# Reading a minibinder interface on the UNC5A ZU5 domain

The binder covers a face of β-strands on the ZU5 domain of the rat netrin receptor UNC5A, along with the loops around it. Aromatic and aliphatic side chains fill the middle of this surface, while glutamates, arginines and prolines line its rim. The structures and binding effects described here all come from computation rather than measurement, so they may be mistaken.

Target sequence: NMAYGTFNFLGGRLMIPNTGISLLIPPDAIPRGKIYEIYLTLHKPEDVRLPLAGCQTLLSPVVSCGPPGVLLTRPVILAMDHCGEPSPDSWSLRLKKQSCEGSWEDVLHLGEESPSHLYYCQLEAGACYVFTEQLGRFALVGEA

Starting binder, 86 residues: GSDDDRPFTIYFPDGRRVSANSLKELRRKLRVFLRQIMSGNTSADDLLSAIENDTSDDRYYQRFPSESQLRRFIDFLRLQGFEVRE

Computed backbone of the complex, before any changes:
């Protein structure tokens, strides 16, 4: 479950067929004069080491977009399915990103102020859209 | 806030516009924008029709995104030629 493509400043869309997983690369996200080969990978949870506390539940697939470390001058938008239901009293939703050292970090708590301007996340019924200025590996996690 | 009545106007690159009368309504309408963009529907006619006809369950718009997060999406739309004014 992988897709790849070659993109320049005009951007485009990369999709893993039949998974609901896609990456939208808007115009000017890739700097003019550059050509990137972008990949998108769906991971099974057992194939990645995503530690979850006892109060935490994985709500999305684990998805990688890469290569990590390329310069983006605008956010790209990752779409992935999720099975979370928001409740005013029950859930704290977190976007997690895997660091280059392999540890998982909360990069956004949904609905809360974030110290980073790199991320935005929009939840819909059944779909999660992640804006990021850094390619990487992401998952949506709920905490009761 | 004490009142959520805050008027906003979304301006399209072609000069057309859509109103929202509260932050809650703005959230709901901008969610439709993103859904349409991700679906490849980028024409102003399709976006306007989708926004005006949206009847989505509103459970998400009351809590997500935060106002600060929403302004990040608005900044993205500004780079695409839209404007959102309070």
């Amino acid at each position: 479950n992988m897709a790849y493509g070659t993109f320049n400043f005009l951007g485009g869309r990369l999709m893993i067929p039949n998974t609901g997983i896609s990456l939208l690369i808007p115009p000017d996200a890739i700097p003019r004069g550059k050509i990137y080969e972008i990949y998108l990978t769906l991971h099974k949870p057992e194939d990645v080491r995503l530690p979850l506390a006892g109060c935490q539940t994985l709500l999305s697939p684990v998805v990688s977009c890469g290569p990590p470390g390329v310069l983006l001058t605008r956010p790209v938008i990752l779409a992935m399915d999720h099975c979370g239901e928001p409740s005013p009293d029950s859930w704290s939703l977190r976007l997690k990103k895997q660091s280059c050292e392999g540890s998982w970090e909360d990069v956004l708590h949904l609905g809360e102020e974030s110290p980073s301007h790199l991320y935005y996340c929009q939840l819909e019924a059944g779909a999660c859209y992640v804006f990021t200025e850094q390619l990487g590996r992401f998952a949506l996690v709920g905490e009761a | 806030g004490s009142d959520d009545d805050r008027p906003f106007t979304i301006y399209f690159p072609d000069g057309r516009r859509v109103s929202a009368n509260s932050l809650k309504e703005l959230r709901r309408k901008l969610r439709v924008f993103l859904r349409q963009i991700m679906s490849g529907n980028t024409s102003a006619d399709d976006l306007l029709s989708a926004i005006e006809n949206d009847t989505s369950d509103d459970r998400y718009y009351q809590r997500f995104p935060s106002e600060s997060q929403l302004r990040r999406f608005i900044d993205f739309l500004r780079l695409q030629g839209f404007e959102v004014r309070e």

Binder helix 1 lies across the strands near target I77, Y129 and F131, and helix 4 covers the area around target Y120 and P26. Helix 3 and the loop after it reach the target loops carrying P86 and G111. Each variant is compared with the parent sequence, meaning the best design up to that point. Changes always refer to binder residues.

## The helices over the strand face

R72L replaces a helix 4 arginine that rests against target H117, hydrogen-bonds to its backbone and forms a salt bridge with target E133. The R72L variant is dropped, as it is predicted to bind probably less well. Leucine lies against target L118 and Y119 but cannot make either polar bond, which may be a net loss in this pose.

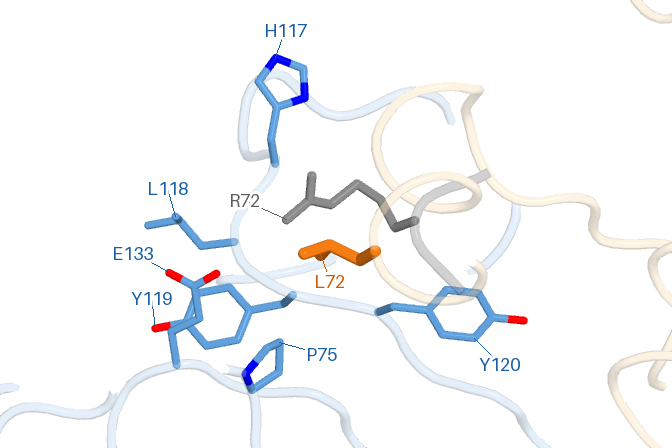
R72L near target H117, L118, Y119 and E133, with the old side chain gray, the new one orange and target residues blue. Here and below, any dashes link polar atoms that lie close in one sampled model; the text follows the consensus of the predictions, so the two can differ.

I37D changes a helix 1 residue whose backbone hydrogen-bonds to target R13. The model output for I37D is severely impaired binding. No reliable pose emerges, so contacts cannot explain the result. One possibility is that a charge is costly to bury beside the nonpolar strand face, and aspartate is also a poor helix former.

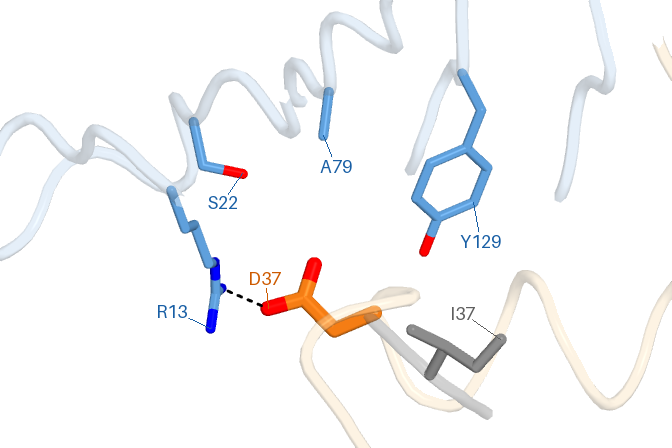
I37D with target R13, S22, A79 and Y129, the old binder laid onto the new pose.

R31N+Y60N alters helices 1 and 3. Binder R31 hydrogen-bonds with target Q122 and L123 and pairs with E124, while binder Y60 rests on target P86, L123, E124 and A125. Swap in both asparagines and the binder is expected to bind much like the parent sequence, which stays. N31 hydrogen-bonds to target E124, and N60 only grazes target P86 and S87. New contacts from binder R63 and F64 may compensate.

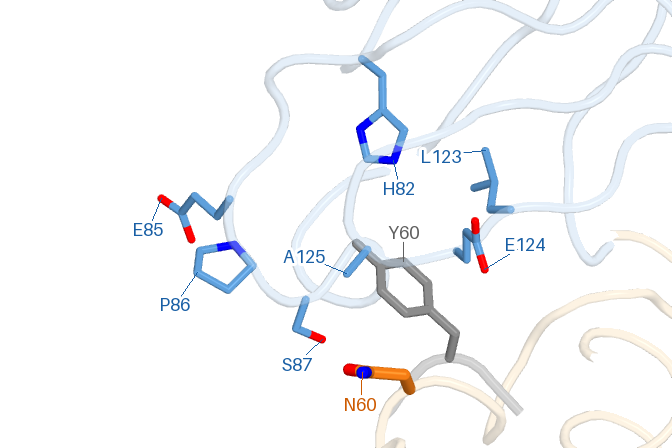
Y60N beside target P86, S87, L123, E124 and A125.

L34Y changes the helix 1 leucine seated among target I77, Q122, Y129 and F131. This variant is dropped, with far worse predicted binding. The binder has no dependable placement, and a plausible reading is that the site has no room for a rigid ring and its hydroxyl.

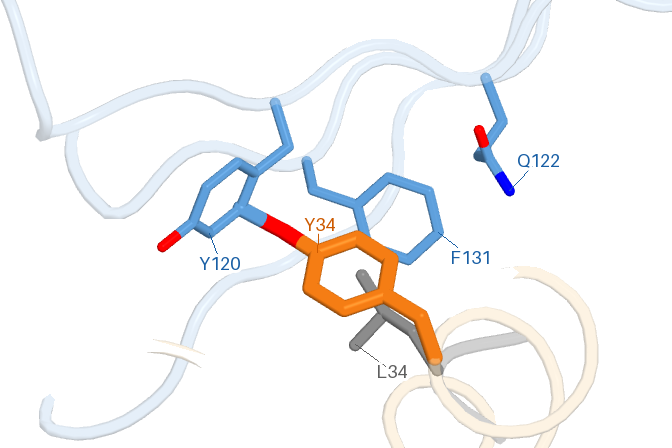
L34Y with target Y120, Q122 and F131, the old binder laid onto the new pose.

M38F+R72Q+L79S spans helices 1 and 4. Binder M38 sits on target L24, I77 and Y129, with a backbone hydrogen bond to target R13. R72 holds target H117 and E133, and L79 leans on target R74. The model returns essentially unaltered binding, so none is kept. F38 adds target S22 and A79, Q72 keeps the H117 backbone bond without the salt bridge, and S79 still meets R74. Gains and losses may cancel, or each may be small.

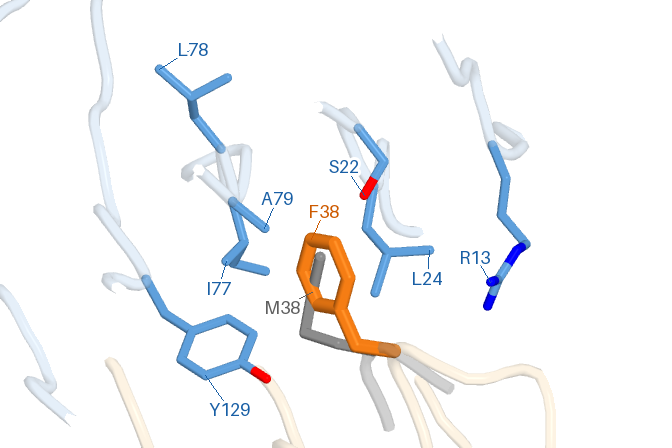
M38F among target R13, S22, L24, I77, A79 and Y129.

L34F+G40Y replaces the leucine on target I77, Q122, Y129 and F131, plus a loop glycine that brushes target R13. With these swapped in, the design ends up a far weaker predicted binder. Its pose is too uncertain to read. Crowding at position 34 would fit L34Y too, although losing a flexible glycine could contribute.

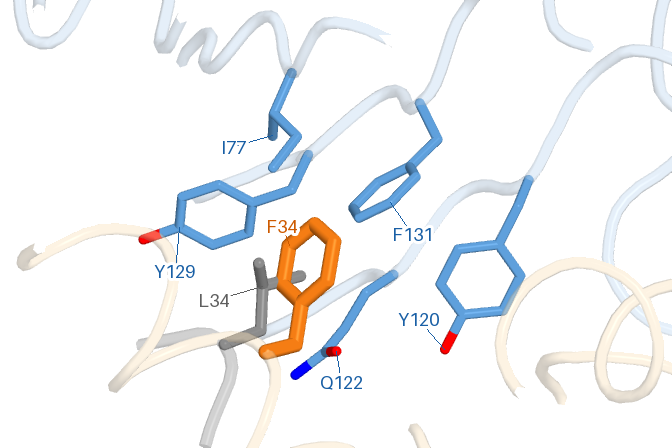
L34F among target I77, Y120, Q122, Y129 and F131.

## The binder loop and its neighboring helices

P65V+R72L+L79S combines a change to the loop proline on target Y120 with changes to the helix 4 residues that touch target H117, E133 and R74. This variant is a keeper, predicted to bind far better, and it becomes the parent sequence.

The pose shifts. V65 meets target G111 and E112, L72 reaches target P75 and F131, and S79 stays on target R74. Binder D75 gains a salt bridge to that arginine, and binder F76 trades target P26 for L24. Since R72L alone probably hurts, context appears to matter. Removing proline may let helix 4 settle where leucine finds nonpolar partners, but no variant isolates P65V.

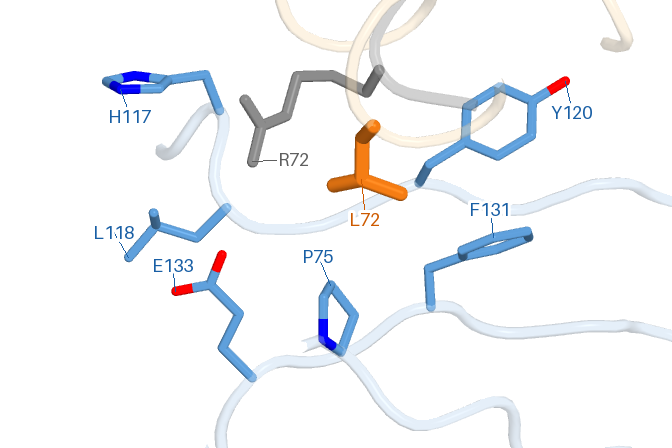
R72L with target P75, H117, Y120, F131 and E133.

M38N puts a short polar side chain where methionine covers target L24, I77 and Y129. The model output is slightly impaired binding, and methionine stays. N38 keeps the backbone bond to target R13 and the contact with Y129 but loses L24 and I77. Reduced hydrophobic coverage is the likely cost.

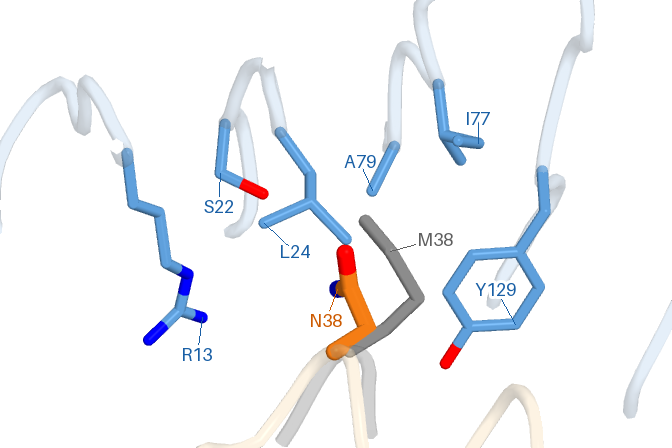
M38N with target R13, L24, I77 and Y129.

S66T+F73L changes a loop serine with no lasting target contact and a helix 4 phenylalanine on target Y120 and F131. Swap in the pair and predicted binding ends up about level with the parent sequence, so neither is adopted here. T66 reaches target G111, E112 and E113, while L73 touches only Y120. The added loop contact may be offset elsewhere, since binder R31 loses its salt bridge to target E124.

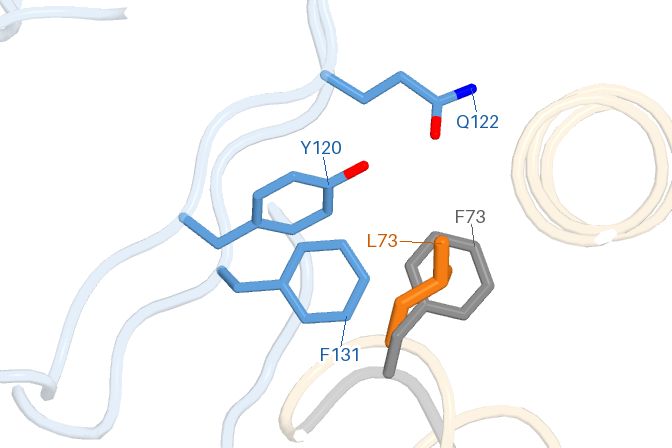
F73L beside target Y120, Q122 and F131.

F33L+S68R+S79T changes a helix 1 residue with no consistent target partner and the helix 4 serines on target H117 and R74. The variant brings no predicted gain or loss and is set aside. L33 remains out of contact, R68 adds a hydrogen bond to the backbone of target S114, and T79 adds target P26 and P27. Loss of the salt bridge from binder D75 to target R74 may balance these additions.

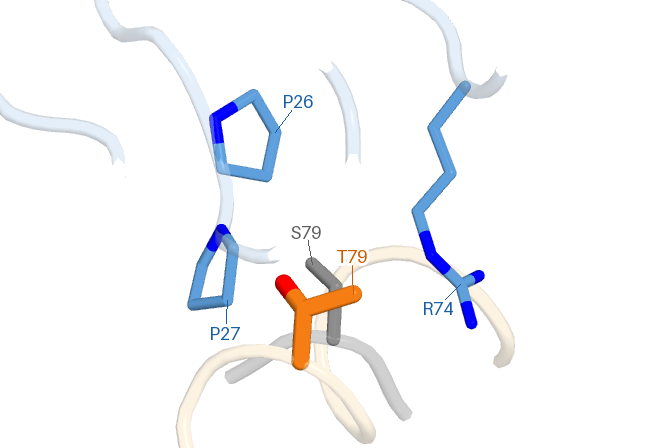
S79T beside target P26, P27 and R74.

M38L+V65Y replaces the methionine on target L24, I77 and Y129 and the valine on target G111 and E112. Modelled binding is severely impaired, and the pair is rejected. L38 keeps methionine's partners, while Y65 lies on target E112 and E113 and bonds to the E112 backbone. Binder R31 and I37 lose their backbone bonds to target Q122 and R13. The bulky tyrosine may disturb how the binder sits, but the branched leucine could too.

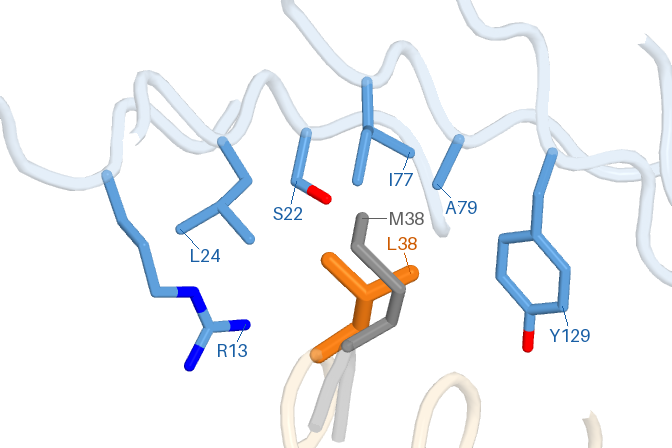
M38L among target R13, L24, I77 and Y129.

F73L now comes alone, shrinking the side chain that rests on target Y120 and F131. Swap it in and the design ends up a slightly stronger predicted binder, making it the parent sequence. L73 keeps both partners, binder V65 gains target Y120, and binder R35 settles against target E124. A subtly easier fit is possible, though the contacts offer no clear explanation.

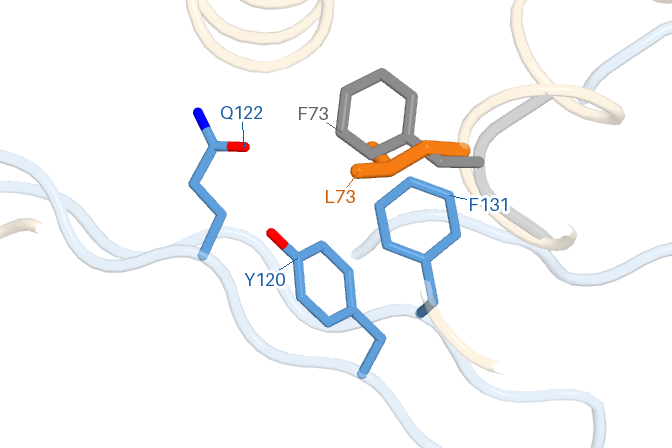
F73L with target Y120, Q122 and F131.

## The acidic target loop and the surrounding surface

R17S+S66T changes a strand 2 residue and a loop residue, neither in regular contact with the target. The variant is predicted to neither gain nor lose, so the parent sequence stands. S17 stays off the interface, while T66 touches target E112 and E113 and hydrogen-bonds to the latter. That bond apparently is not enough here, perhaps because binder F64 and S68 lose contacts.

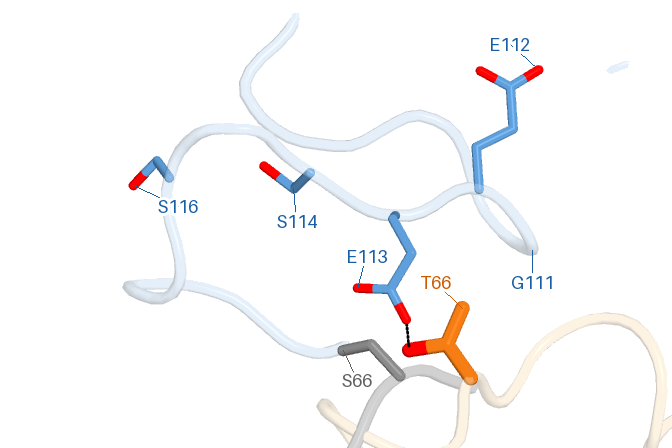
S66T beside target G111, E112, E113 and S114.

F64K+S66T pairs the same serine change with replacement of the loop phenylalanine, which now lies against target E112 and E113. The model output is improved binding, and both changes enter the parent sequence. K64 touches target G111, T66 hydrogen-bonds to target E113, and binder R59, Q62 and R63 gain contacts at target P86 and P88.

Lysine plausibly suits this acidic loop better than an aromatic ring, although K64 shows no salt bridge. The earlier variants containing S66T are neutral, which hints at a role for F64K, but it is never tested alone.

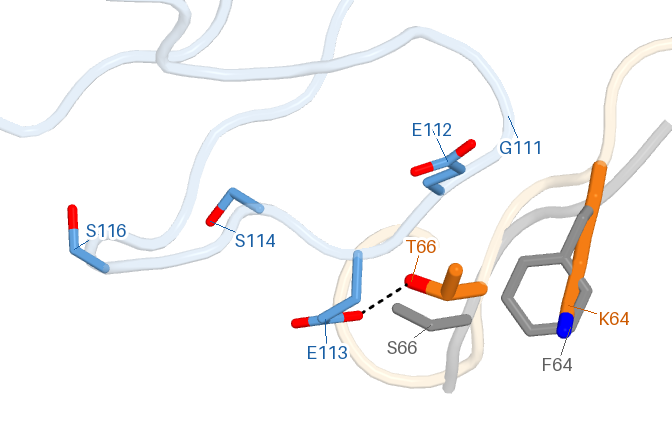
F64K+S66T beside target G111, E112, E113, S114 and S116.

M38F+R59E+T66S changes the methionine on target L24, I77 and Y129, a helix 3 arginine on target P86, and the threonine bonded to target E113. Swap these in and the design is computed to be a far weaker binder, so they are discarded. F38 adds target A79, but E59 only skims target P88, S66 loses the E113 bond, and binder Y60 leaves target L123, E124 and A125. M38F appears earlier in a neutral variant, so suspicion leans toward the lost bond or the negative charge near an acidic rim, without settling on either.

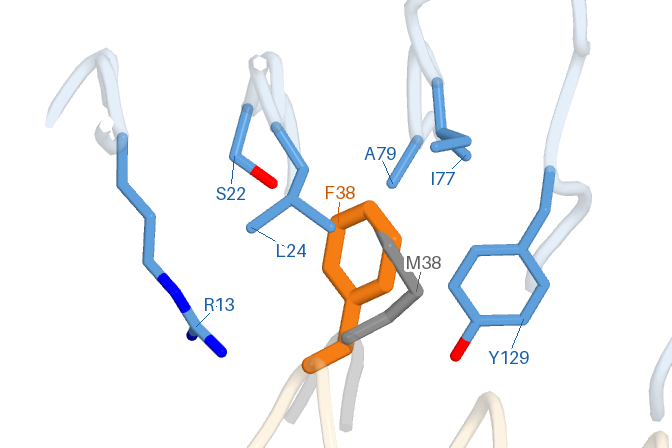
M38F with target R13, L24, I77, A79 and Y129.

R63S+S68K+L72R alters the loop and helix 4. Binder R63 hydrogen-bonds to the backbones of target P86, S87 and W91 and lies along target P88, L93 and L110. S68 bonds to target E113, and L72 now makes only glancing contacts around target P75 and F131. This variant is dropped, with worse predicted binding.

S63 touches only target G111, K68 bonds to target H117, and R72 regains its bonds to target H117 and E133. Binder R35 also loses its salt bridge to target E124. Removing the R63 network is a likely cost, though the changes cannot be separated.

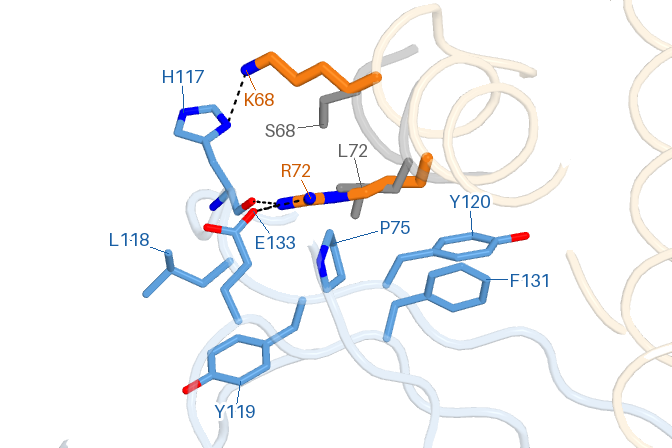
L72R and S68K with target P75, H117, Y120 and E133.

## What this surface wants from a binder

The best design overall carries F64K+P65V+S66T+R72L+F73L+L79S. It is predicted to bind far better than the start, and its interface is modelled with confidence.

Final sequence: GSDDDRPFTIYFPDGRRVSANSLKELRRKLRVFLRQIMSGNTSADDLLSAIENDTSDDRYYQRKVTESQLRLLIDFLRSQGFEVRE

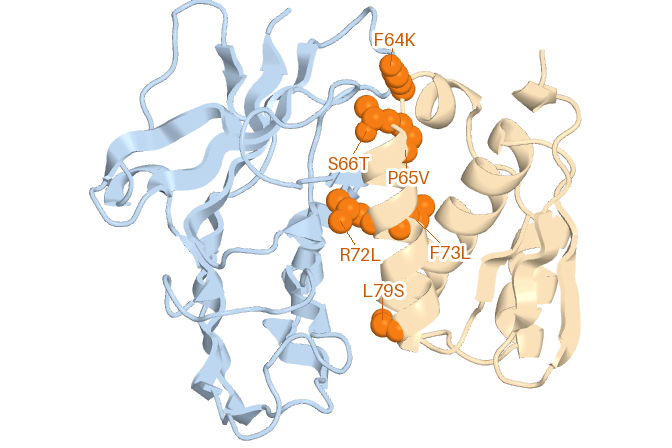
The whole final complex, with the target pale blue, the binder pale orange and side chains that differ from the start as orange spheres.

The predictions favor a hydrophobic center with closely fitted side chains. Binder L34 sits on target Q122, Y129 and F131, flexible M38 covers target L24, I77 and Y129, and aromatic F76 spans target L24, P26, I77 and F131. The backbones of binder I37 and M38 hold target R13. Leucine is slightly preferred at binder position 73, while V65, L72 and S79 are favored as a set.

At the rim, they favor polar and basic side chains. Binder K64 and T66 together suit the acidic loop around target E113, R63 reaches the backbone around target P86, and R35 pairs with target E124. Binder R31 and Y60 also contact the rim, but appear replaceable by asparagines in the starting design.

The predictions argue most directly against aromatic rings at binder position 34 and aspartate at 37, and mildly against asparagine at 38. G40Y, M38L+V65Y, R59E, T66S and R63S deserve caution, with evidence only from combined changes. Extra contacts often leave predicted binding unchanged, so judge each change by its effect on the whole interface.